# A helical minibinder against an XRE-family helix-turn-helix domain

The surface covered by the binder consisted of nonpolar side chains, on helices and adjoining loops, flanked by lysines and arginines. It belonged to the XRE-family helix-turn-helix domain of a DNA-binding transcriptional regulator from Promicromonospora thailandica.

Target sequence: MGMEQQTVGGETVTLAEYVDLKRRRRSLTWEQLATVVGVRYETLVEWRKENWGPIRLKQAVVLAKALDMDPRRFFEDAA

Starting binder, 69 residues: SEEEKIDRIIEIVDEAEKEIEKKAKKKGKKGEEYYDEMQRKLAKPLKAALDGEINLEELKEAFDKIISQ

The binder's first helix lay against target Leu57, Lys58, Val61, Val62 and Lys65, and its second against Arg56, Leu57, Pro71, Arg72 and Phe75. All structures were modeled, and all effects on binding are predictions untested by experiment. Each design was made from the running best and compared with it.

## The second helix, from Leu57 to Phe75 of the target

The first design put valine in place of binder Lys47, which had rested against target Arg72 and Phe75. It ranked better and became the running best. Val47 touched only Phe75. A compact hydrocarbon probably suited the aromatic ring, and the mutation also removed a positive charge from beside the arginine.

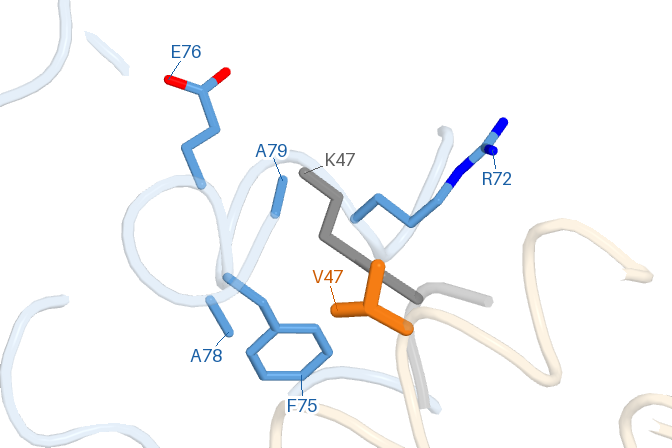
Valine in place of Lys47 near target Arg72 and Phe75, with the old side chain gray, the new one orange and target residues blue. Here and below, any dashes link polar atoms that lie close in one sampled model; only those that persist from model to model count as bonds in the text.

Binder Leu50 lay against target Pro71, Arg72 and Phe75. With alanine in its place, the design ranked far worse and was set aside. The complex could no longer be modeled with confidence, suggesting that leucine's bulk helped to anchor the helix.

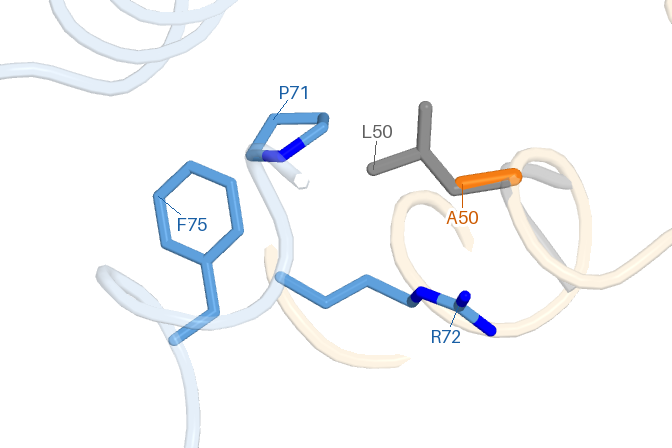
Alanine in place of Leu50, laid onto the earlier design's pose, with target Pro71, Arg72 and Phe75.

The next design combined isoleucine in place of binder Leu42, which touched target Leu57, with leucine in place of Asp51, which formed a salt bridge with target Arg72. The pair ranked far worse and was dropped. Ile42 still met Leu57, but Leu51 only grazed Arg72, and binder Gln39 lost its hydrogen bond to the Leu57 backbone amid other shifts. Either the missing salt bridge or the altered branching at position 42 could have contributed.

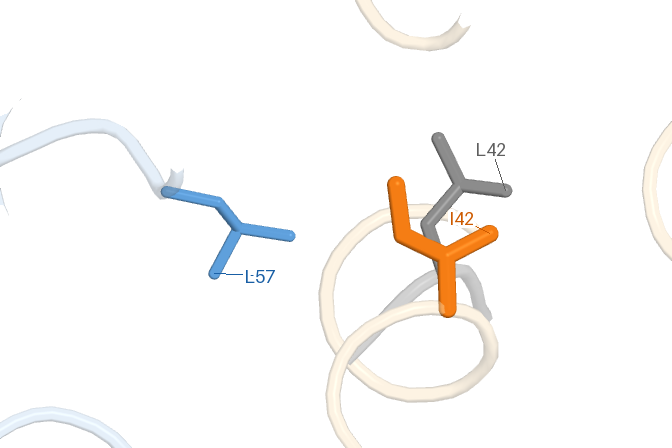
Isoleucine in place of Leu42, beside target Leu57.

Phenylalanine in place of Leu42, the same neighbor of target Leu57, was then tried alone. It ranked worse and was not kept. The ring reached Leu57 and binder Leu46 gained contact with target Val61, but binder Leu50 and Asp51 no longer packed against Arg72. The larger side chain may have changed how the helix sat.

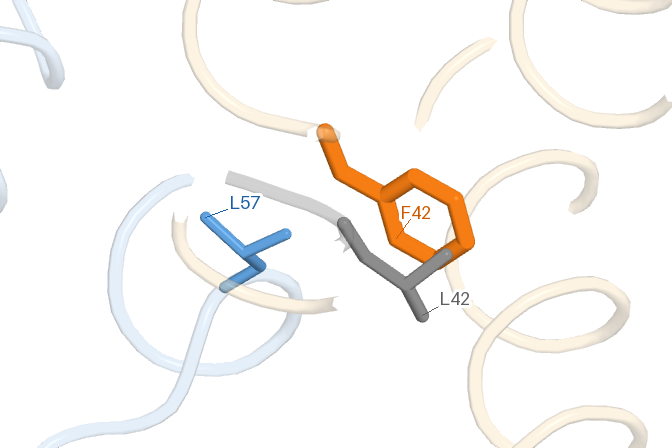
Phenylalanine in place of Leu42, beside target Leu57.

Glutamate in place of binder Lys29, a loop residue with no lasting target contact, came together with lysine in place of Ala43, which only brushed target Leu57 and Ala78. This design ranked better, and both mutations were carried forward. Glu29 stayed off the interface, whereas Lys43 lay along Leu57, Phe75 and Ala78 and formed a salt bridge with target Asp77. Lysine's long hydrocarbon stem and charged tip offered a plausible explanation, although neither mutation was tested alone.

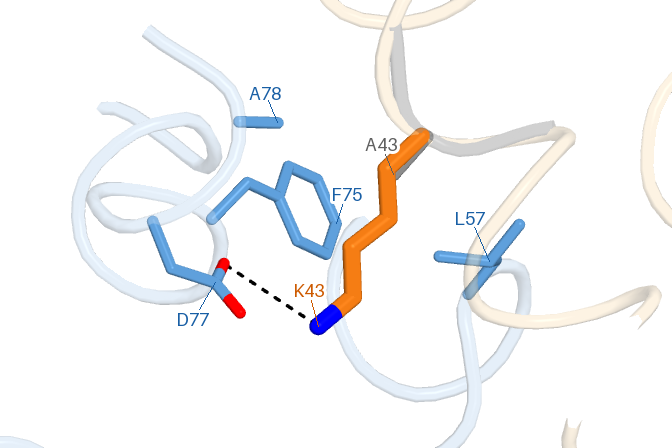
Lysine in place of Ala43, with target Leu57, Phe75, Asp77 and Ala78.

## The rim at Arg56 and Lys65, and the binder beyond it

Binder Tyr35, in the second helix, leaned on target Arg56. Valine in its place ranked better and joined the running best. Val35 hardly reached the arginine, so added contact could not explain the gain. A bulky ring may have been awkward to accommodate there.

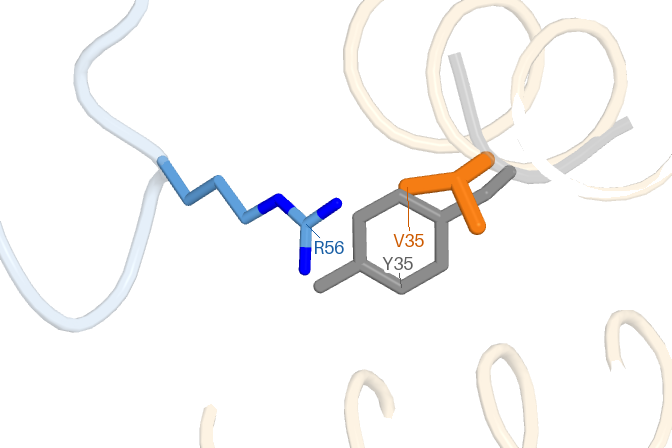
Valine in place of Tyr35, near target Arg56.

Tryptophan in place of that Val35, at the fringe of Arg56, was paired with threonine in place of binder Asp7, the first helix's salt-bridge partner for target Lys65. The result ranked far worse, and both were discarded. Thr7 made only a hydrogen bond to Lys65, while Trp35 settled against Arg56 and binder Gln39 lost contact with it. A lost charge pair and renewed crowding were both possible causes.

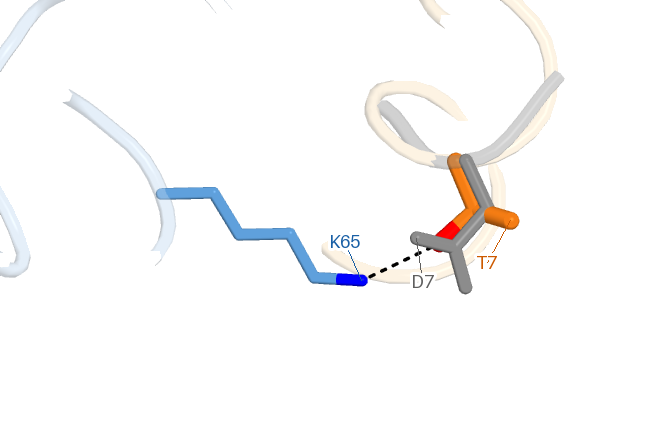
Threonine in place of Asp7, beside target Lys65.

Near the start of the first helix, binder Glu3 lay against target Lys65 and formed a salt bridge with it. Serine in its place left the ranking about the same and was not adopted. Ser3 scarcely touched the lysine, so this bridge seemed dispensable, perhaps because Asp7 still supplied a negative charge.

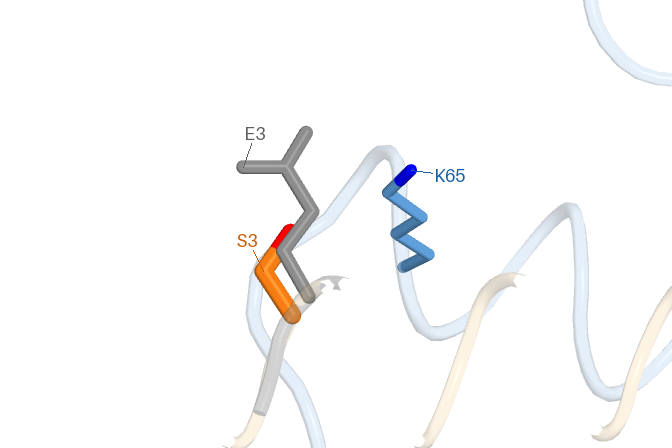
Serine in place of Glu3, near target Lys65.

In the binder's third helix, valine was tried in place of Ile67, which had no persistent target contact. The design ranked about level, and isoleucine stayed. Val67 was also clear of the target. The bridge between binder Lys43 and target Asp77 disappeared, a hint that it contributed little by itself.

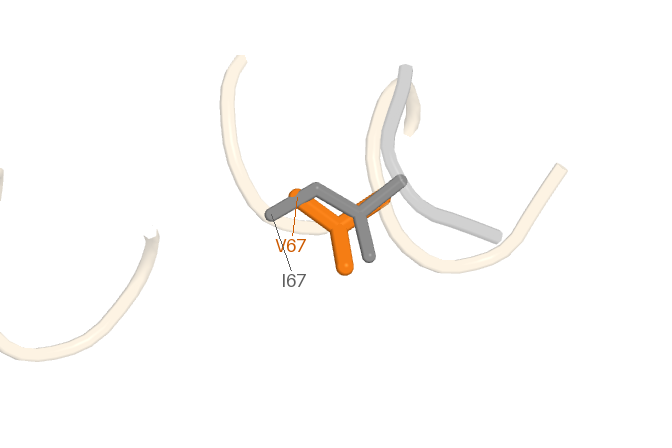
Valine in place of Ile67, with no target residue close enough to draw.

## In and around the target's Arg56 to Val62 stretch

Binder Gln39 touched target Arg56 and Leu57 and hydrogen-bonded to the Leu57 backbone. Leucine in its place ranked worse and was rejected. Leu39 touched both residues but could not make the hydrogen bond, and binder Glu17 shifted its packing from Lys58 to Leu57. The backbone probably needed a polar partner.

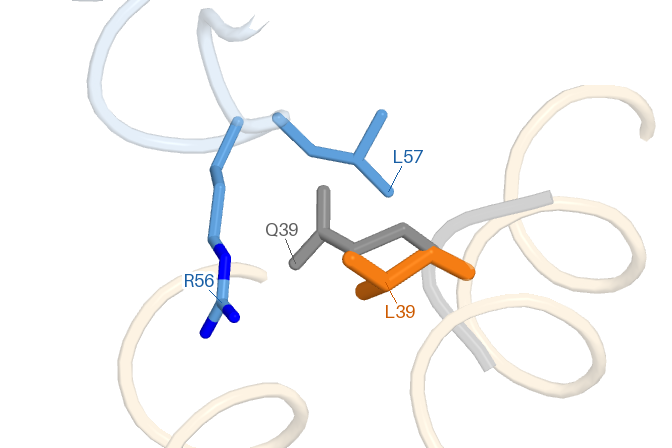
Leucine in place of Gln39, with target Arg56 and Leu57.

Glutamate in place of binder Lys41 reversed a charge at a second-helix position that did not consistently meet the target. The ranking hardly moved, and the running best stood. Glu41 made no steady contact either, which probably explained the indifference.

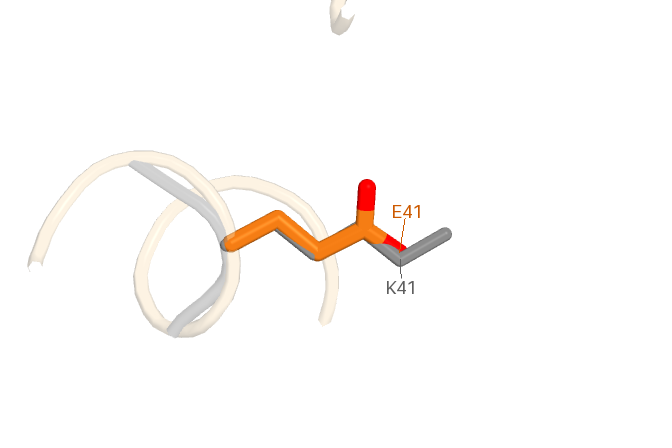
Glutamate in place of Lys41, with no target residue close enough to draw.

From the first helix, binder Glu17 hydrogen-bonded to the backbone of target Leu57 and Lys58 and lay against Lys58. The design with phenylalanine in its place ranked far worse and went no further. Phe17 touched Leu57 but made none of those hydrogen bonds. Backbone NH groups at the start of a helix often favor a carboxylate, and nonpolar contact was apparently a poor substitute.

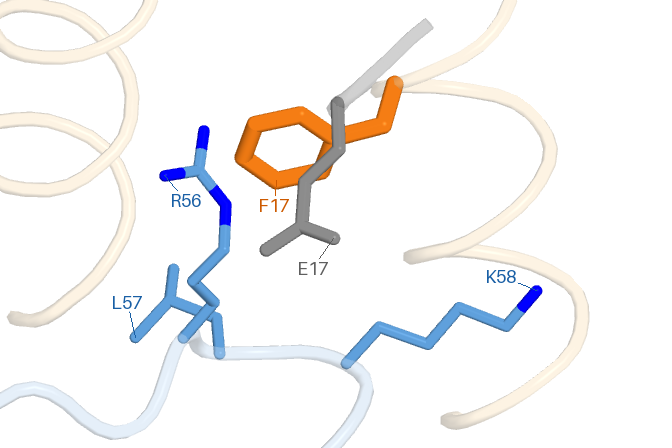
Phenylalanine in place of Glu17, with target Arg56, Leu57 and Lys58.

Glutamate was next put in place of Gln39, the other binder residue bonded to the Leu57 backbone. It ranked about the same, so glutamine remained. Glu39 preserved the hydrogen bond and the contacts with Arg56 and Leu57. Both side chains can accept a hydrogen bond, which seemed to matter more than charge.

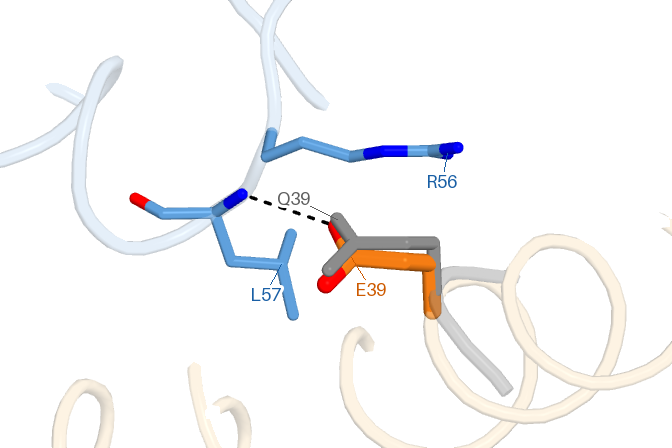
Glutamate in place of Gln39, with target Arg56 and Leu57.

Binder Ile10 nestled against target Lys58, Val61 and Val62. A far worse ranking followed with methionine in its place, and the mutation was dropped. Met10 retained only Val61, while binder Glu17 lost its packing against Lys58 and Leu50 lost Phe75. The flexible, unbranched chain probably filled the site less well than isoleucine.

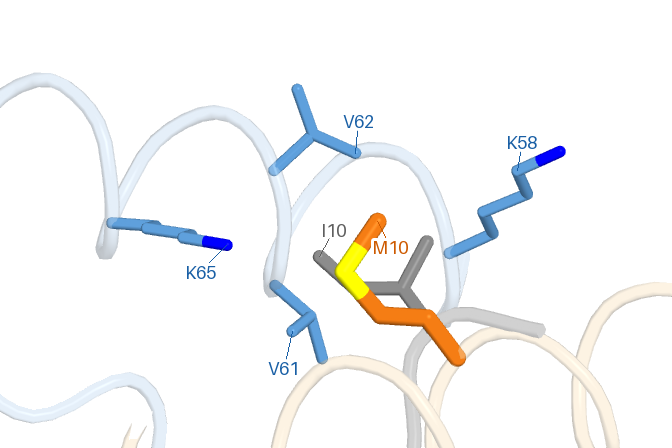
Methionine in place of Ile10, with target Lys58, Val61, Val62 and Lys65.

Another design had isoleucine in place of Gln39, with its contacts to Arg56 and Leu57 and its backbone hydrogen bond. It ranked worse and was left behind. Ile39 touched only Leu57, without the hydrogen bond, and binder Asp14 lost its salt bridge to target Lys58. Together with leucine and glutamate, this pointed to a preference for a hydrogen-bonding group.

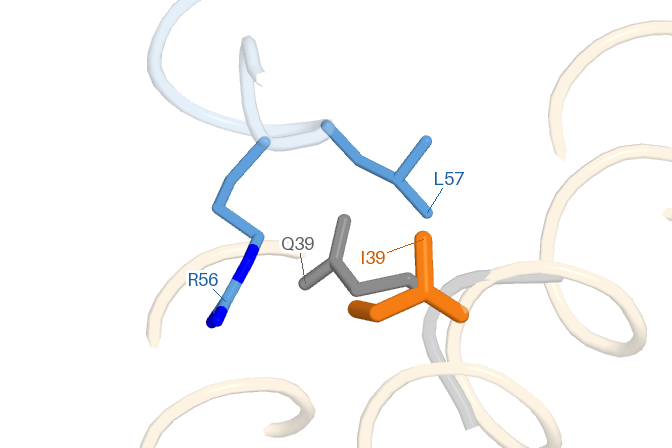
Isoleucine in place of Gln39, with target Arg56 and Leu57.

## The charged edges at Lys65 and Arg72

Serine in place of binder Glu3, a partner of target Lys65, returned alongside arginine in place of Lys22, a first-helix residue without regular target contact. The ranking was essentially unchanged, and neither was retained. Ser3 again only skimmed Lys65 and Arg22 stayed off the interface, consistent with both positions being tolerant.

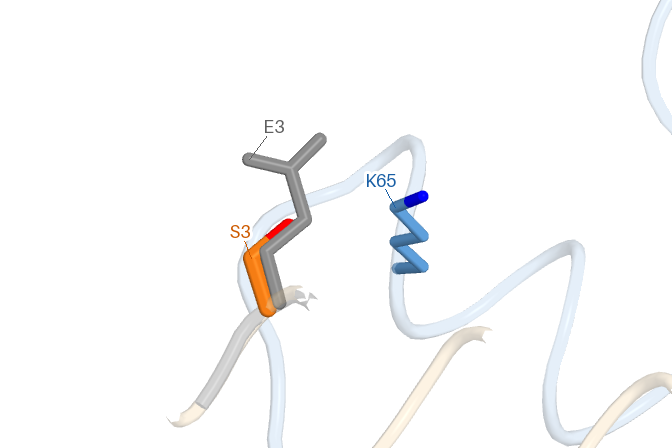
Serine in place of Glu3, near target Lys65.

Glutamine in place of binder Asp51 removed the charge that paired with target Arg72. This design ranked on a par with the running best, which stayed as it was. Gln51 hydrogen-bonded to Arg72 and lay against it, so a neutral polar partner appeared sufficient.

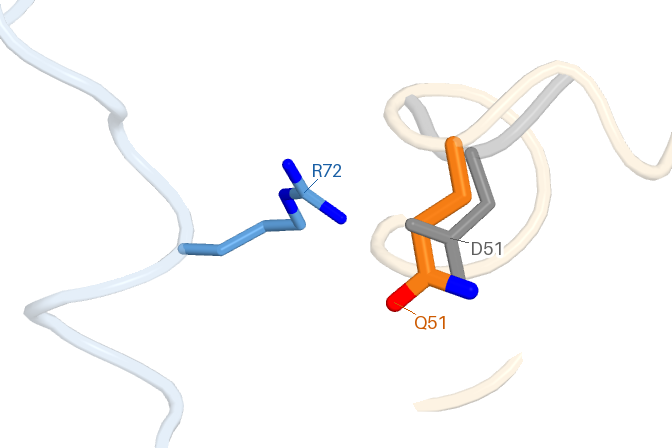
Glutamine in place of Asp51, beside target Arg72.

## The resulting interface

The best design overall carried Glu29, Val35, Lys43 and Val47. It ranked far better than the starting binder, and its interface was predicted with confidence.

Final sequence: SEEEKIDRIIEIVDEAEKEIEKKAKKKGEKGEEYVDEMQRKLKKPLVAALDGEINLEELKEAFDKIISQ

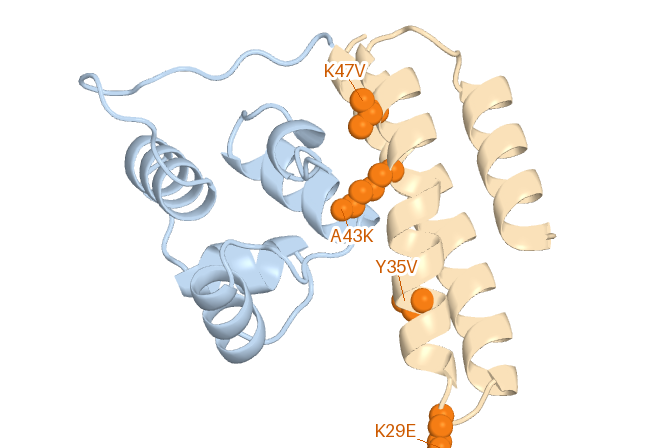
The whole final complex, with the target pale blue, the binder pale orange and side chains that differ from the start as orange spheres.

The predictions favored well-fitted aliphatic side chains on the target's nonpolar surface: binder Ile10 against Val61 and Val62, Leu42 against Leu57, Val47 against Phe75, and Leu50 against Pro71, Arg72 and Phe75. Binder Val13 and Leu46 also covered this surface but were never varied.

Equally favored were hydrogen-bonding partners for the target backbone at Leu57 and Lys58, namely glutamate at binder position 17 and glutamine or glutamate at 39. At the rim, valine was preferred to tyrosine at 35, and aspartate or glutamine served at 51. Lys43 and Asp7 were reasonable to keep, although each was examined only in a double mutation, while Glu3 was replaceable.

The changes to avoid, on these predictions, were shrinking Leu50, enlarging Leu42, exchanging Ile10 for a flexible chain, and putting nonpolar side chains at 17 or 39, where the target's backbone called for hydrogen bonds.